Reading a Nanobody Interface on an LpdD-like Protein, Round by Round

The target is an LpdD-like chaperone-like domain-containing protein from a Deltaproteobacteria bacterium, and the sequence shown may be one domain of it. The binder is a nanobody, a single antibody domain that reaches its target mainly through three loops, CDR1, CDR2 and CDR3. Residues are numbered sequentially along each chain as shown. All structures and outcomes here are computed, not measured: each effect on binding is a verdict drawn from how a structure prediction model rates the interface.

Target sequence: MAEGPWQVSERKGRLEVTAWVKALGEDLVVLLFGGAKPHIGAVGMAEPRPSLRDPKEISATSSVFTFLGHKEDVVAKAVAEDLAKALNRKVVVVAGMHWEGLREEEVEEVLRLCEALTRRIIEGFGGEV

Starting nanobody: QVQLQESGGGLVQSGGSLRLSCAASRNSSINLGTGWYRQAPGNQRELVASIVSLLGINYVDSVKGRFTISRDIAENTVYLQMNSLNPEDTAVYYCKGYFWSGGVFSTYWGKGTQVTVSS

Predicted structure:
């Protein structure tokens, strides 16, 4: 199960986000999608490294490539960074999410759902949050 | 803790162009995006254009086709390209940043930059 592939979802009302998770050896691939039209909007990438402040702590270097505007770029990058730090693994997150008429307060809820999925992925690999 | 700095304002003749920039200072929060607002003397501050994660890009009708909002993630900067300016666009332009950190959604305003369009 932990090495994948497997799926988990989080939902609040009409907002549902799904993570598809697969380990590629030591590395991790996550597909993060939600809404009416799954697609590829952005690719977030993160690589773990020792923290400059405390070499015993794990930090991460991250980047993102965006295909269509700025919709999923921030989320893809953030999730990749959090997973890389928590799991000490190279991570790629491919994100595609779309809801018609999405409101500003619903963005907050999507972010909470993505954070919950991130915790579940970390727990699935025996990491701590 | 986030500081936003607008630049690019000034005086321009009708029909001209300006490009505004909104740069965010060093911060550890997730930068969800930016909205550009404007306020003419005696009026309420109004949305002009925004680019916000998951919400996409939005423009008020009066600027559609003339203004273009864009984002440089590497430079942590949002731009507003303003073309075909007319005197009705005269206002102080403010950027509003949207940030997420540890379950907390926060917004910050820049100090504003004056745009004056002469006839």
């Amino acid at each position: 199960m932990a090495e994948g592939p497997w799926q988990v979802s989080e939902r609040k009302g009409r907002l549902e986000v799904t993570a598809w998770v697969k380990a590629l050896g030591e590395d991790l691939v996550v597909l993060l999608f939600g809404g009416a039209k799954p697609h590829i909007g952005a690719v977030g990438m993160a690589e773990p490294r020792p923290s400059l402040r405390d070499p015993k702590e794990i930090s991460a270097t991250s980047s993102v490539f965006t295909f269509l505007g700025h919709k999923e770029d921030v989320v893809a990058k953030a999730v990749a960074e959090d997973l890389a730090k928590a799991l000490n693994r190279k991570v790629v997150v491919v994100a595609g999410m779309h809801w018609e008429g999405l409101r500003e307060e619903e963005v907050e809820e999507v972010l909470r759902l993505c954070e919950a999925l991130t915790r579940r992925i970390i727990e699935g690999f025996g990491g701590e949050v | 803790q986030v500081q936003l700095q607008e630049s690019g304002g000034g005086l321009v003749q009708s029909g001209g162009s300006l490009r505004l920039s909104c740069a965010a200072s060093r911060n550890s929060s997730i930068n969800l995006g930016t909205g550009w607002y404007r306020q003419a003397p005696g009026n309420q501050r109004e949305l002009v254009a925004s680019i916000v994660s998951l919400l996409g890009i939005n423009y008020v009708d009066s600027v559609k086709g003339r203004f273009t909002i864009s984002r440089d993630i590497a430079e942590n900067t949002v731009y507003l390209q303003m073309n075909s300016l007319n005197p009705e666009d005269t206002a102080v332009y403010y950027c509003k940043g949207y940030f997420w950190s540890g379950g907390v959604f926060s917004t910050y305003w820049g100090k504003g930059t004056q745009v004056t369009v002469s006839s």

The site on the target is mostly helical, and it mixes two kinds of surface. Val74, Val75, Ala78, Val79, Val107, Val110 and Leu111 offer greasy patches, while Glu72, Asp82, Glu104, Glu108 and Glu115 make the surroundings strongly acidic. Lys71 and Leu102 sit in loops at the edge. In the starting model, the binder's CDR1 places Ile30 and Leu32 against target Val74. In CDR2, Leu54 and Leu55 cover hydrophobic residues, and Ser53 hydrogen-bonds to the backbone of target Lys71. In CDR3, Tyr98 rests on target Glu104 and Trp100 on target Leu111 and Glu115.

In each round, one or more mutations are made to the best design so far, called the reference. Try to guess each result from the mutations before reading on.

Round 1 combines I30Y and L32K in CDR1 with Y98N in CDR3, and is predicted to be neutral overall, so the reference stays. Ile30 gives up target Val74 for a tyrosine that lies against Ala78, Val79, Cys114 and Glu115. Leu32 loses its hydrophobic partners, but the new lysine forms a salt bridge with target Glu108. Asn98 keeps no steady contact. The whole binder shifts, and a likely reading is that the new charge pairing and ring contacts offset what is lost.

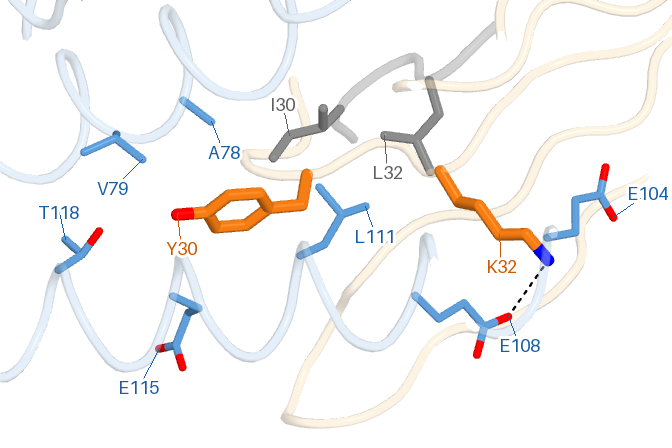
Close-up of I30Y and L32K, with the old side chains gray, the new ones orange and target residues Ala78, Val79, Glu104, Glu108, Leu111, Glu115 and Thr118 blue. Here and below, any dashes link polar atoms that lie close in one sampled model; a bond that most other predictions lack is treated as absent in the text.

Round 2 brings together N31Q in CDR1, G56R in CDR2 and Y98A in CDR3. Predicted affinity falls sharply, and the reference is kept. Asn31 and Gly56 make only slight contact with target Val74 and Lys71, whereas Tyr98 lies against Glu104. The model no longer settles on a reliable complex. Alanine is too small to replace the tyrosine's contact, which may contribute, as may an arginine placed near the positive Lys71; the three changes cannot be separated.

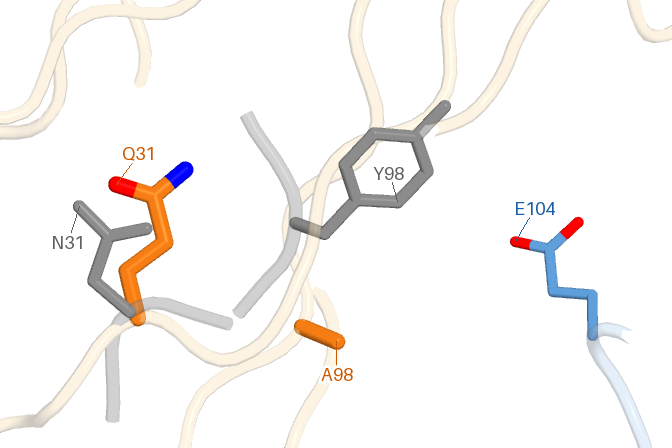
Close-up of N31Q and Y98A, with target residue Glu104.

Round 3 tests S28I, W100L and T107S together, and the trio is predicted to destabilize the complex severely. The reference does not change. Ser28 and Thr107 have no steady target contact to lose, but Trp100 packs against target Leu111 and Glu115. With leucine there, the binding pose is no longer predicted with confidence. Leucine is hydrophobic but smaller and not aromatic, so lost contact area is a plausible cause.

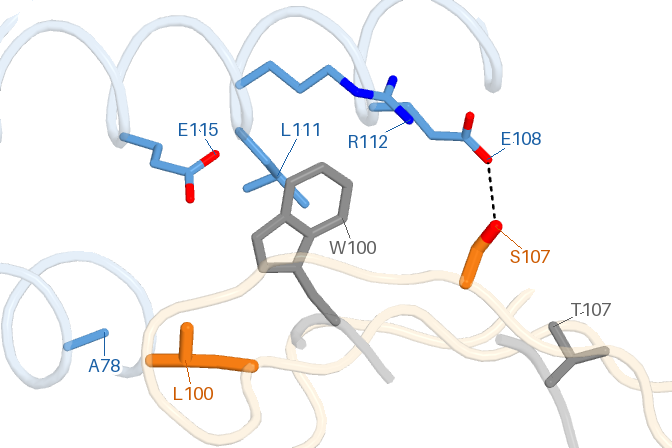
Close-up of W100L and T107S, with target residues Ala78, Glu108, Leu111, Arg112 and Glu115.

Round 4 pairs G56Y in CDR2 with W100M in CDR3, and the pair underperforms the reference in silico by a wide margin, so it is dropped. Gly56 only grazes target Lys71; Trp100 again has the larger contact, on Leu111 and Glu115. Methionine is greasy and flexible but lacks the broad aromatic surface, which may be why the model finds no dependable placement. The bulky tyrosine at 56 could share the blame.

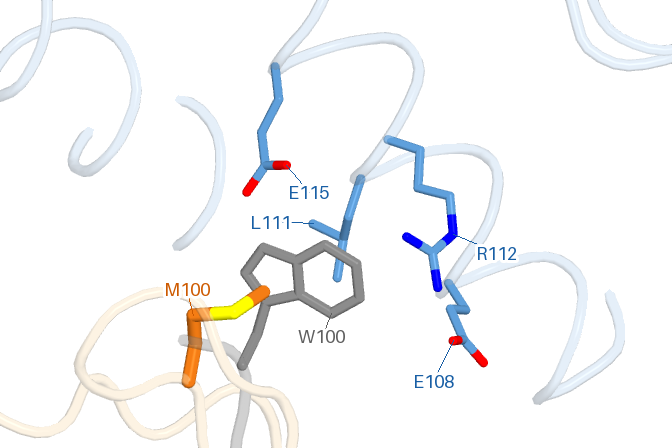
Close-up of W100M laid onto the earlier design's pose, with target residues Glu108, Leu111, Arg112 and Glu115.

Round 5 changes three hydrophobic residues at once, L32Q, L55F and F105L, and is predicted to be strongly deleterious. The reference stands. Leu32 covers target Val74 and Leu111, Leu55 covers Leu102 and Val107, and Phe105 lightly meets Glu108. The predicted complex loses its certainty. Glutamine puts a polar group where the target is greasy, a reasonable suspect, though the other two mutations are not cleared.

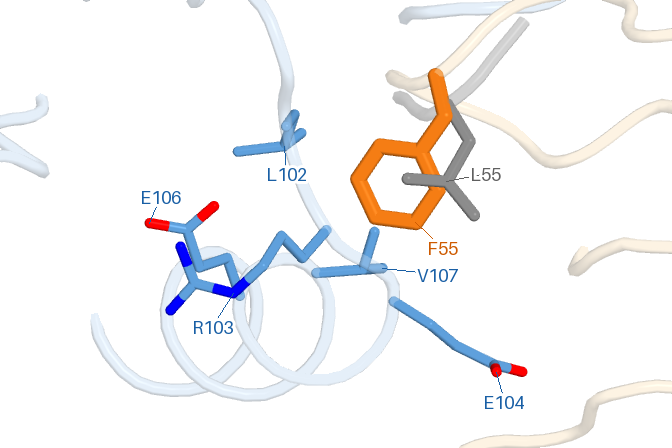
Close-up of L55F laid onto the earlier design's pose, with target residues Leu102, Arg103, Glu104, Glu106 and Val107.

Round 6 joins L55G in CDR2 to G103A in CDR3. Predicted affinity rises strongly, and this design becomes the reference. Gly55 gives up the leucine's packing on target Leu102 and Val107. Ala103, where glycine had only a faint contact with Glu115, now packs on Asp82 and Thr118 while its backbone hydrogen-bonds to Asp82 and Arg119. Ser50 also gains a hydrogen bond to Glu104. The new CDR3 contacts probably outweigh the loss in CDR2, but the two mutations are not tested apart.

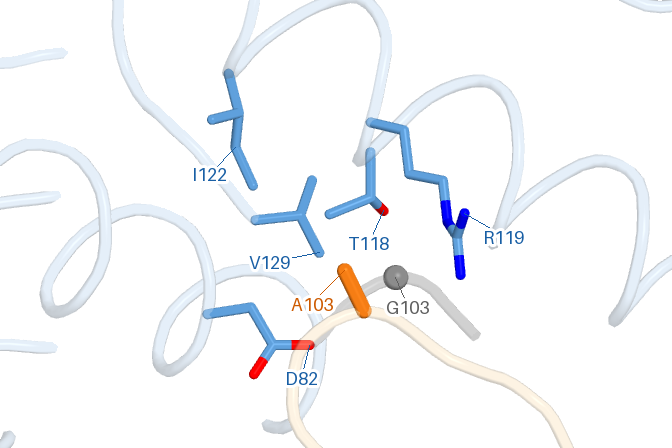
Close-up of G103A, with the old binder laid onto the new pose and target residues Asp82, Thr118, Arg119, Ile122 and Val129.

Round 7 puts V52I, K96R and A103N into the new reference, and predicted affinity is far lower, so none is carried forward. Ile52 keeps target Val107 and adds Glu104, and Arg96 preserves the salt bridge that Lys96 makes with Glu108. Asn103 still packs on Asp82 and Thr118 but loses its backbone hydrogen bond to Arg119. That loss may matter, yet it looks small beside so large a drop, and the contacts do not fully explain it.

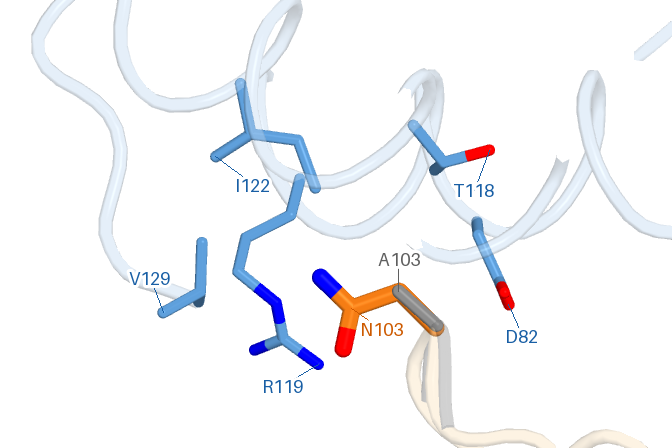
Close-up of A103N, with target residues Asp82, Thr118, Arg119, Ile122 and Val129.

Round 8 makes S53N in CDR2 and W100S in CDR3, a combination predicted to destabilize the complex heavily. The reference remains. In it, Trp100 packs on target Ala78, Val79, Cys114 and Glu115 and hydrogen-bonds to Asp82, while Ser53 bonds to the backbone of Lys71. After the change there is no trustworthy pose. Serine is small and polar and cannot fill the tryptophan's place, which is the likelier problem, though S53N is also present.

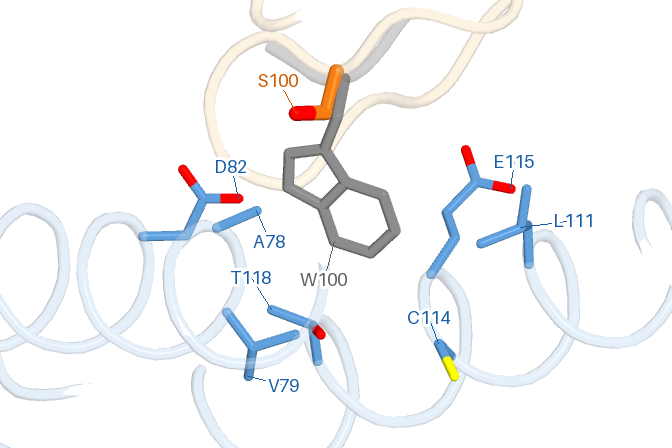
Close-up of W100S laid onto the earlier design's pose, with target residues Ala78, Val79, Asp82, Leu111, Cys114, Glu115 and Thr118.

Round 9 is a single mutation, G102R in CDR3, and it is predicted to be neutral. The reference is unchanged. Glycine lightly touches target Asp82 and Val129, and arginine does just the same. Despite the opposite charge on Asp82, no salt bridge appears, which fits the absence of a gain.

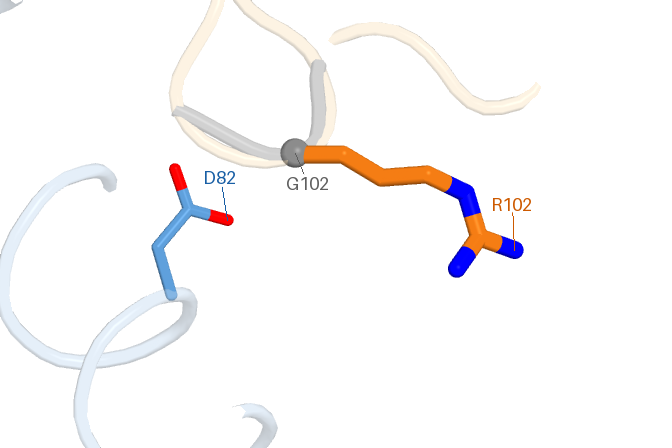
Close-up of G102R, with target residue Asp82.

Round 10 introduces G55L, S101R and V104T. The set outperforms the reference in silico and replaces it. Leu55 is back on target Leu102 and Val107, Thr104 gains a hydrogen bond to Arg119, and Arg101 makes no steady contact. There are costs: Ser53 loses its bond to the Lys71 backbone, and Leu54 leaves Leu111. Restored hydrophobic packing and a new polar contact plausibly account for the improvement, without showing how much each contributes.

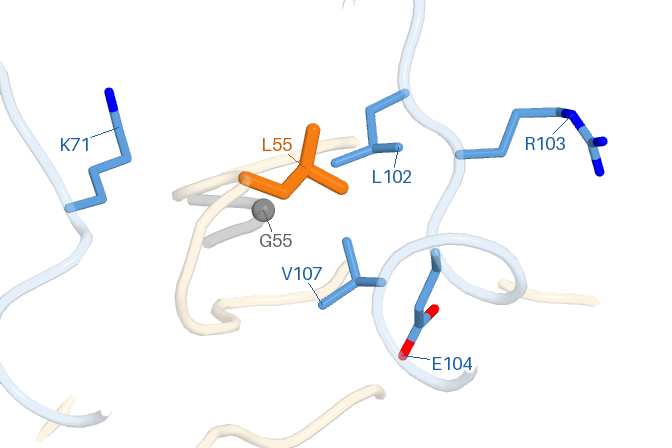
Close-up of G55L, with target residues Lys71, Leu102, Arg103, Glu104 and Val107.

Round 11 makes one change in CDR3, Y98L, and is predicted to stabilize the complex further. It becomes the reference. Tyr98 hydrogen-bonds to target Glu104; Leu98 gives that up and packs on Glu108 instead, while Leu54 loses its contact with Val75. On paper this is an even trade at best, so the listed contacts do not explain the gain.

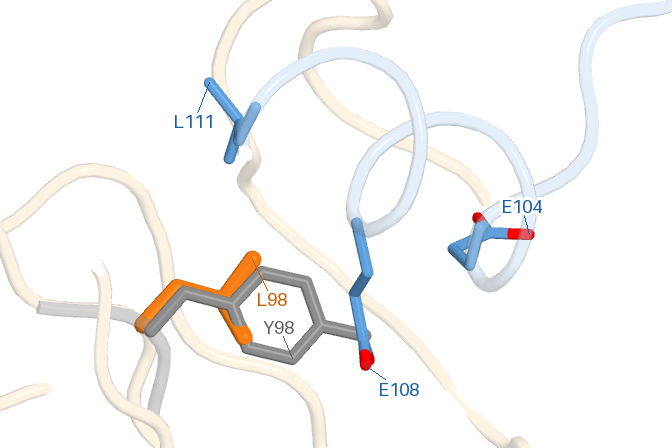
Close-up of Y98L, with target residues Glu104, Glu108 and Leu111.

Round 12 groups S53F and N58H in CDR2 with G102V in CDR3, and predicted affinity drops a long way. The reference holds. Phe53 gathers many contacts, among them target Val74, Val75, Met97, Val107 and Leu111. Meanwhile Ser50 loses its hydrogen bond to Glu104, and Leu47 and Leu98 lose their packing on Glu104 and Glu108. Perhaps the large ring gains its own contacts at its neighbors' expense.

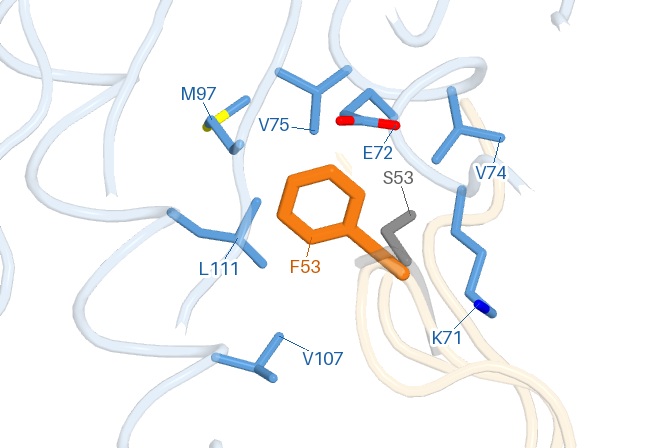
Close-up of S53F, with target residues Lys71, Glu72, Val74, Val75, Met97, Val107 and Leu111.

Round 13 alters two CDR3 residues, K96L and W100Y, and is predicted to be highly deleterious. The reference stays in place. Lys96 holds a salt bridge with target Glu108, which uncharged leucine cannot make. Tyrosine is aromatic but smaller than the tryptophan that packs on Ala78, Val79, Cys114 and Glu115. The model loses confidence in the pose, and either mutation could be responsible.

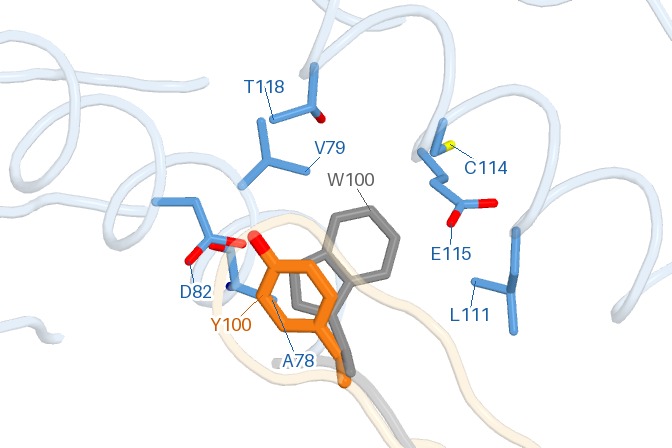
Close-up of W100Y laid onto the earlier design's pose, with target residues Ala78, Val79, Asp82, Leu111, Cys114, Glu115 and Thr118.

Round 14 combines S28T, L98Y and G102R, and the prediction hardly moves, so the reference is retained. Tyr98 recovers its hydrogen bond to target Glu104 and packs on it, in exchange for leucine's contact with Glu108. Thr28 touches nothing steadily, and Arg102 again only skims the surface. The two side chains at 98 seem to be near-equivalent solutions here, which tempers the preference for leucine seen in round 11.

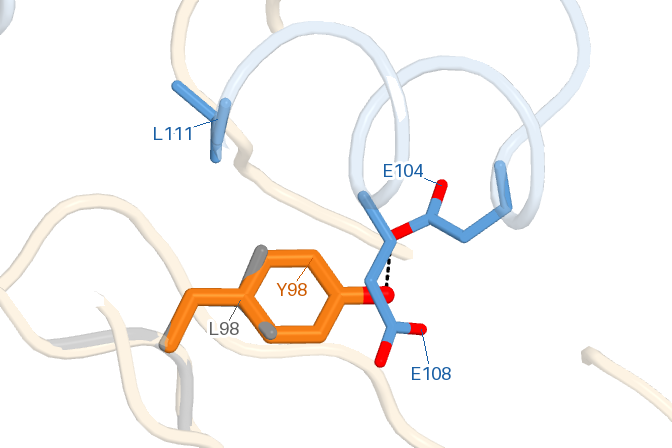
Close-up of L98Y, with target residues Glu104, Glu108 and Leu111.

Round 15 tests W100A alone, and predicted affinity collapses relative to the reference, which is kept. The tryptophan's packing on target Ala78, Val79, Cys114 and Glu115 and its hydrogen bond to Asp82 have no counterpart in alanine, and no convincing pose remains. With nothing else changed, the effect belongs to this position, most likely because so much side chain is removed.

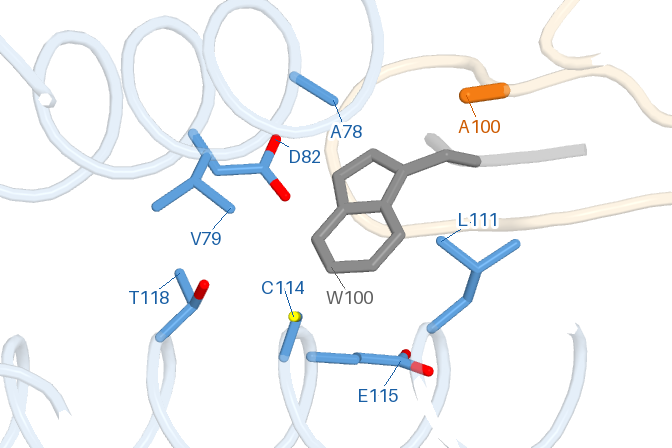
Close-up of W100A, with target residues Ala78, Val79, Asp82, Leu111, Cys114, Glu115 and Thr118.

Round 16 is another single mutation, L98I, and it underperforms the reference in silico by a large margin. It is not adopted. Leucine packs on target Glu108; isoleucine, equal in size and greasiness but branched differently, only brushes Glu108 and Leu111. The weaker contact points the right way, but it does not account for such a large fall.

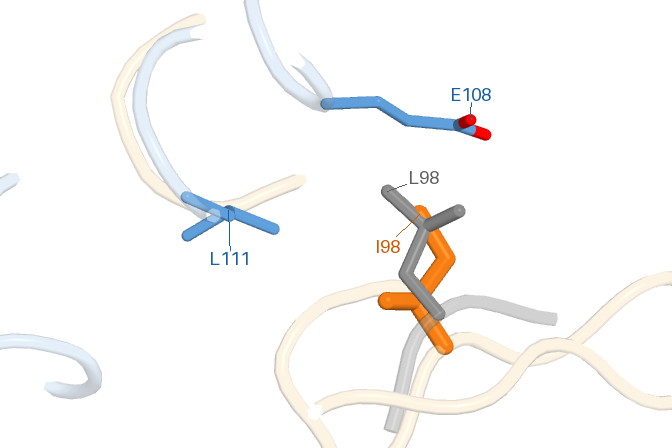
Close-up of L98I, with target residues Glu108 and Leu111.

Round 17 places two charges in CDR2, S50D and S53R, and is predicted to weaken binding greatly. The reference is untouched. Ser50 hydrogen-bonds to target Glu104, whereas Asp50 sets a negative charge close to that glutamate, so repulsion is a likely factor. Arg53 packs on Val74, but Leu54 loses its backbone hydrogen bond with Lys71.

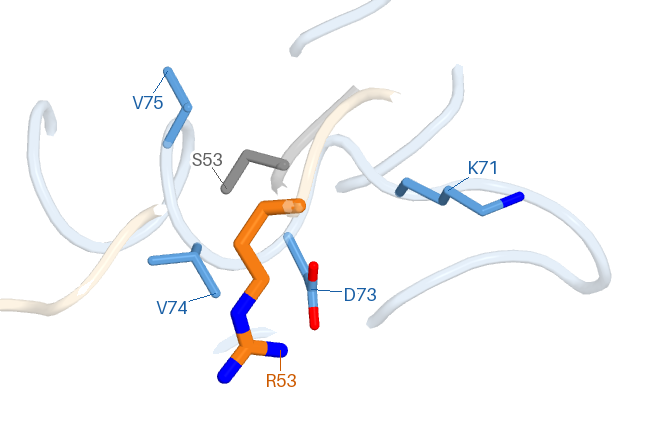
Close-up of S53R, with target residues Lys71, Asp73, Val74 and Val75.

Round 18 unites S53F, G56D and A103I, and predicted affinity is much lower, so the reference stands. Asp56 forms a salt bridge with target Lys71, and Ile103 keeps both backbone hydrogen bonds while packing more widely. Phe53 again covers a broad greasy patch. Yet Ser50 loses its bond to Glu104, Leu47 its packing there, and Leu54 its backbone bond with Lys71. As in round 12, a bulky residue at 53 may disturb its neighbors.

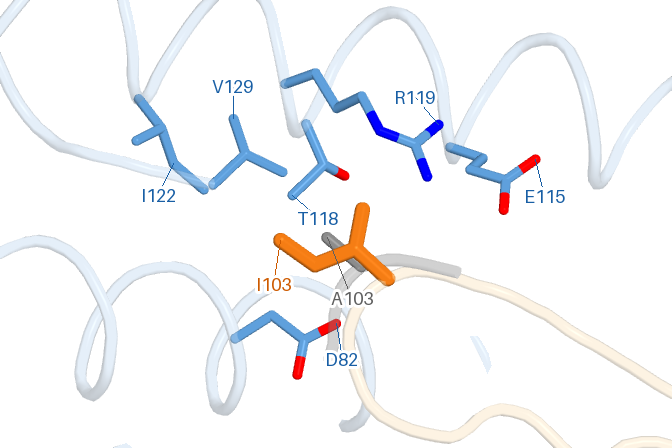
Close-up of A103I, with target residues Asp82, Thr118, Arg119, Ile122, Glu115 and Val129.

The best design overall is the one from round 11. It differs from the start by Leu98, Arg101, Ala103 and Thr104, all in CDR3, with Leu55 as it was originally. Its predicted affinity is far higher than the starting design's, and its modelled interface is confident.

Best design: QVQLQESGGGLVQSGGSLRLSCAASRNSSINLGTGWYRQAPGNQRELVASIVSLLGINYVDSVKGRFTISRDIAENTVYLQMNSLNPEDTAVYYCKGLFWRGATFSTYWGKGTQVTVSS

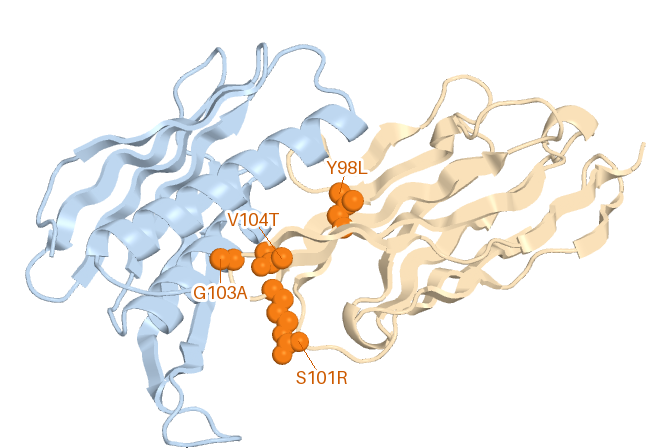
The whole final complex, with the target pale blue, the binder pale orange and the side chains that differ from the start shown as orange spheres.

What, then, does this target want from a binder? The predictions favor a large aromatic anchor at position 100, set among target Ala78, Val79, Cys114 and Glu115. Tryptophan is the only residue that holds up there: leucine, methionine, serine, tyrosine and alanine all come with heavy losses, and alanine does so alone.

Beside it, position 103 appears to suit a small residue. Alanine arrives with a large gain, while asparagine and isoleucine appear in failing combinations, so the size limit is likely rather than proven. Threonine at 104 adds a hydrogen bond to target Arg119, though it is never tested alone.

Position 98 accepts leucine or tyrosine but not isoleucine, and the contacts do not fully say why. Lys96 answers the acidic Glu108 with a positive charge. Keeping it is sensible, although both of its replacements are tested alongside other changes.

In CDR2, Leu54 and Leu55 supply hydrophobic cover, and glycine at 55 is tolerated in one strong combination. Ser50 should stay small, polar and uncharged next to Glu104. Position 53 seems best left as serine, since asparagine, phenylalanine and arginine all appear in designs that fall far behind, and the same caution covers replacing Gly56.

The predictions therefore advise against shrinking the tryptophan, adding negative charge near the target's glutamates, or crowding CDR2 with bulk. They also warn that more contacts do not guarantee a better design: phenylalanine at 53 gains many, and both designs that carry it are predicted to bind far worse.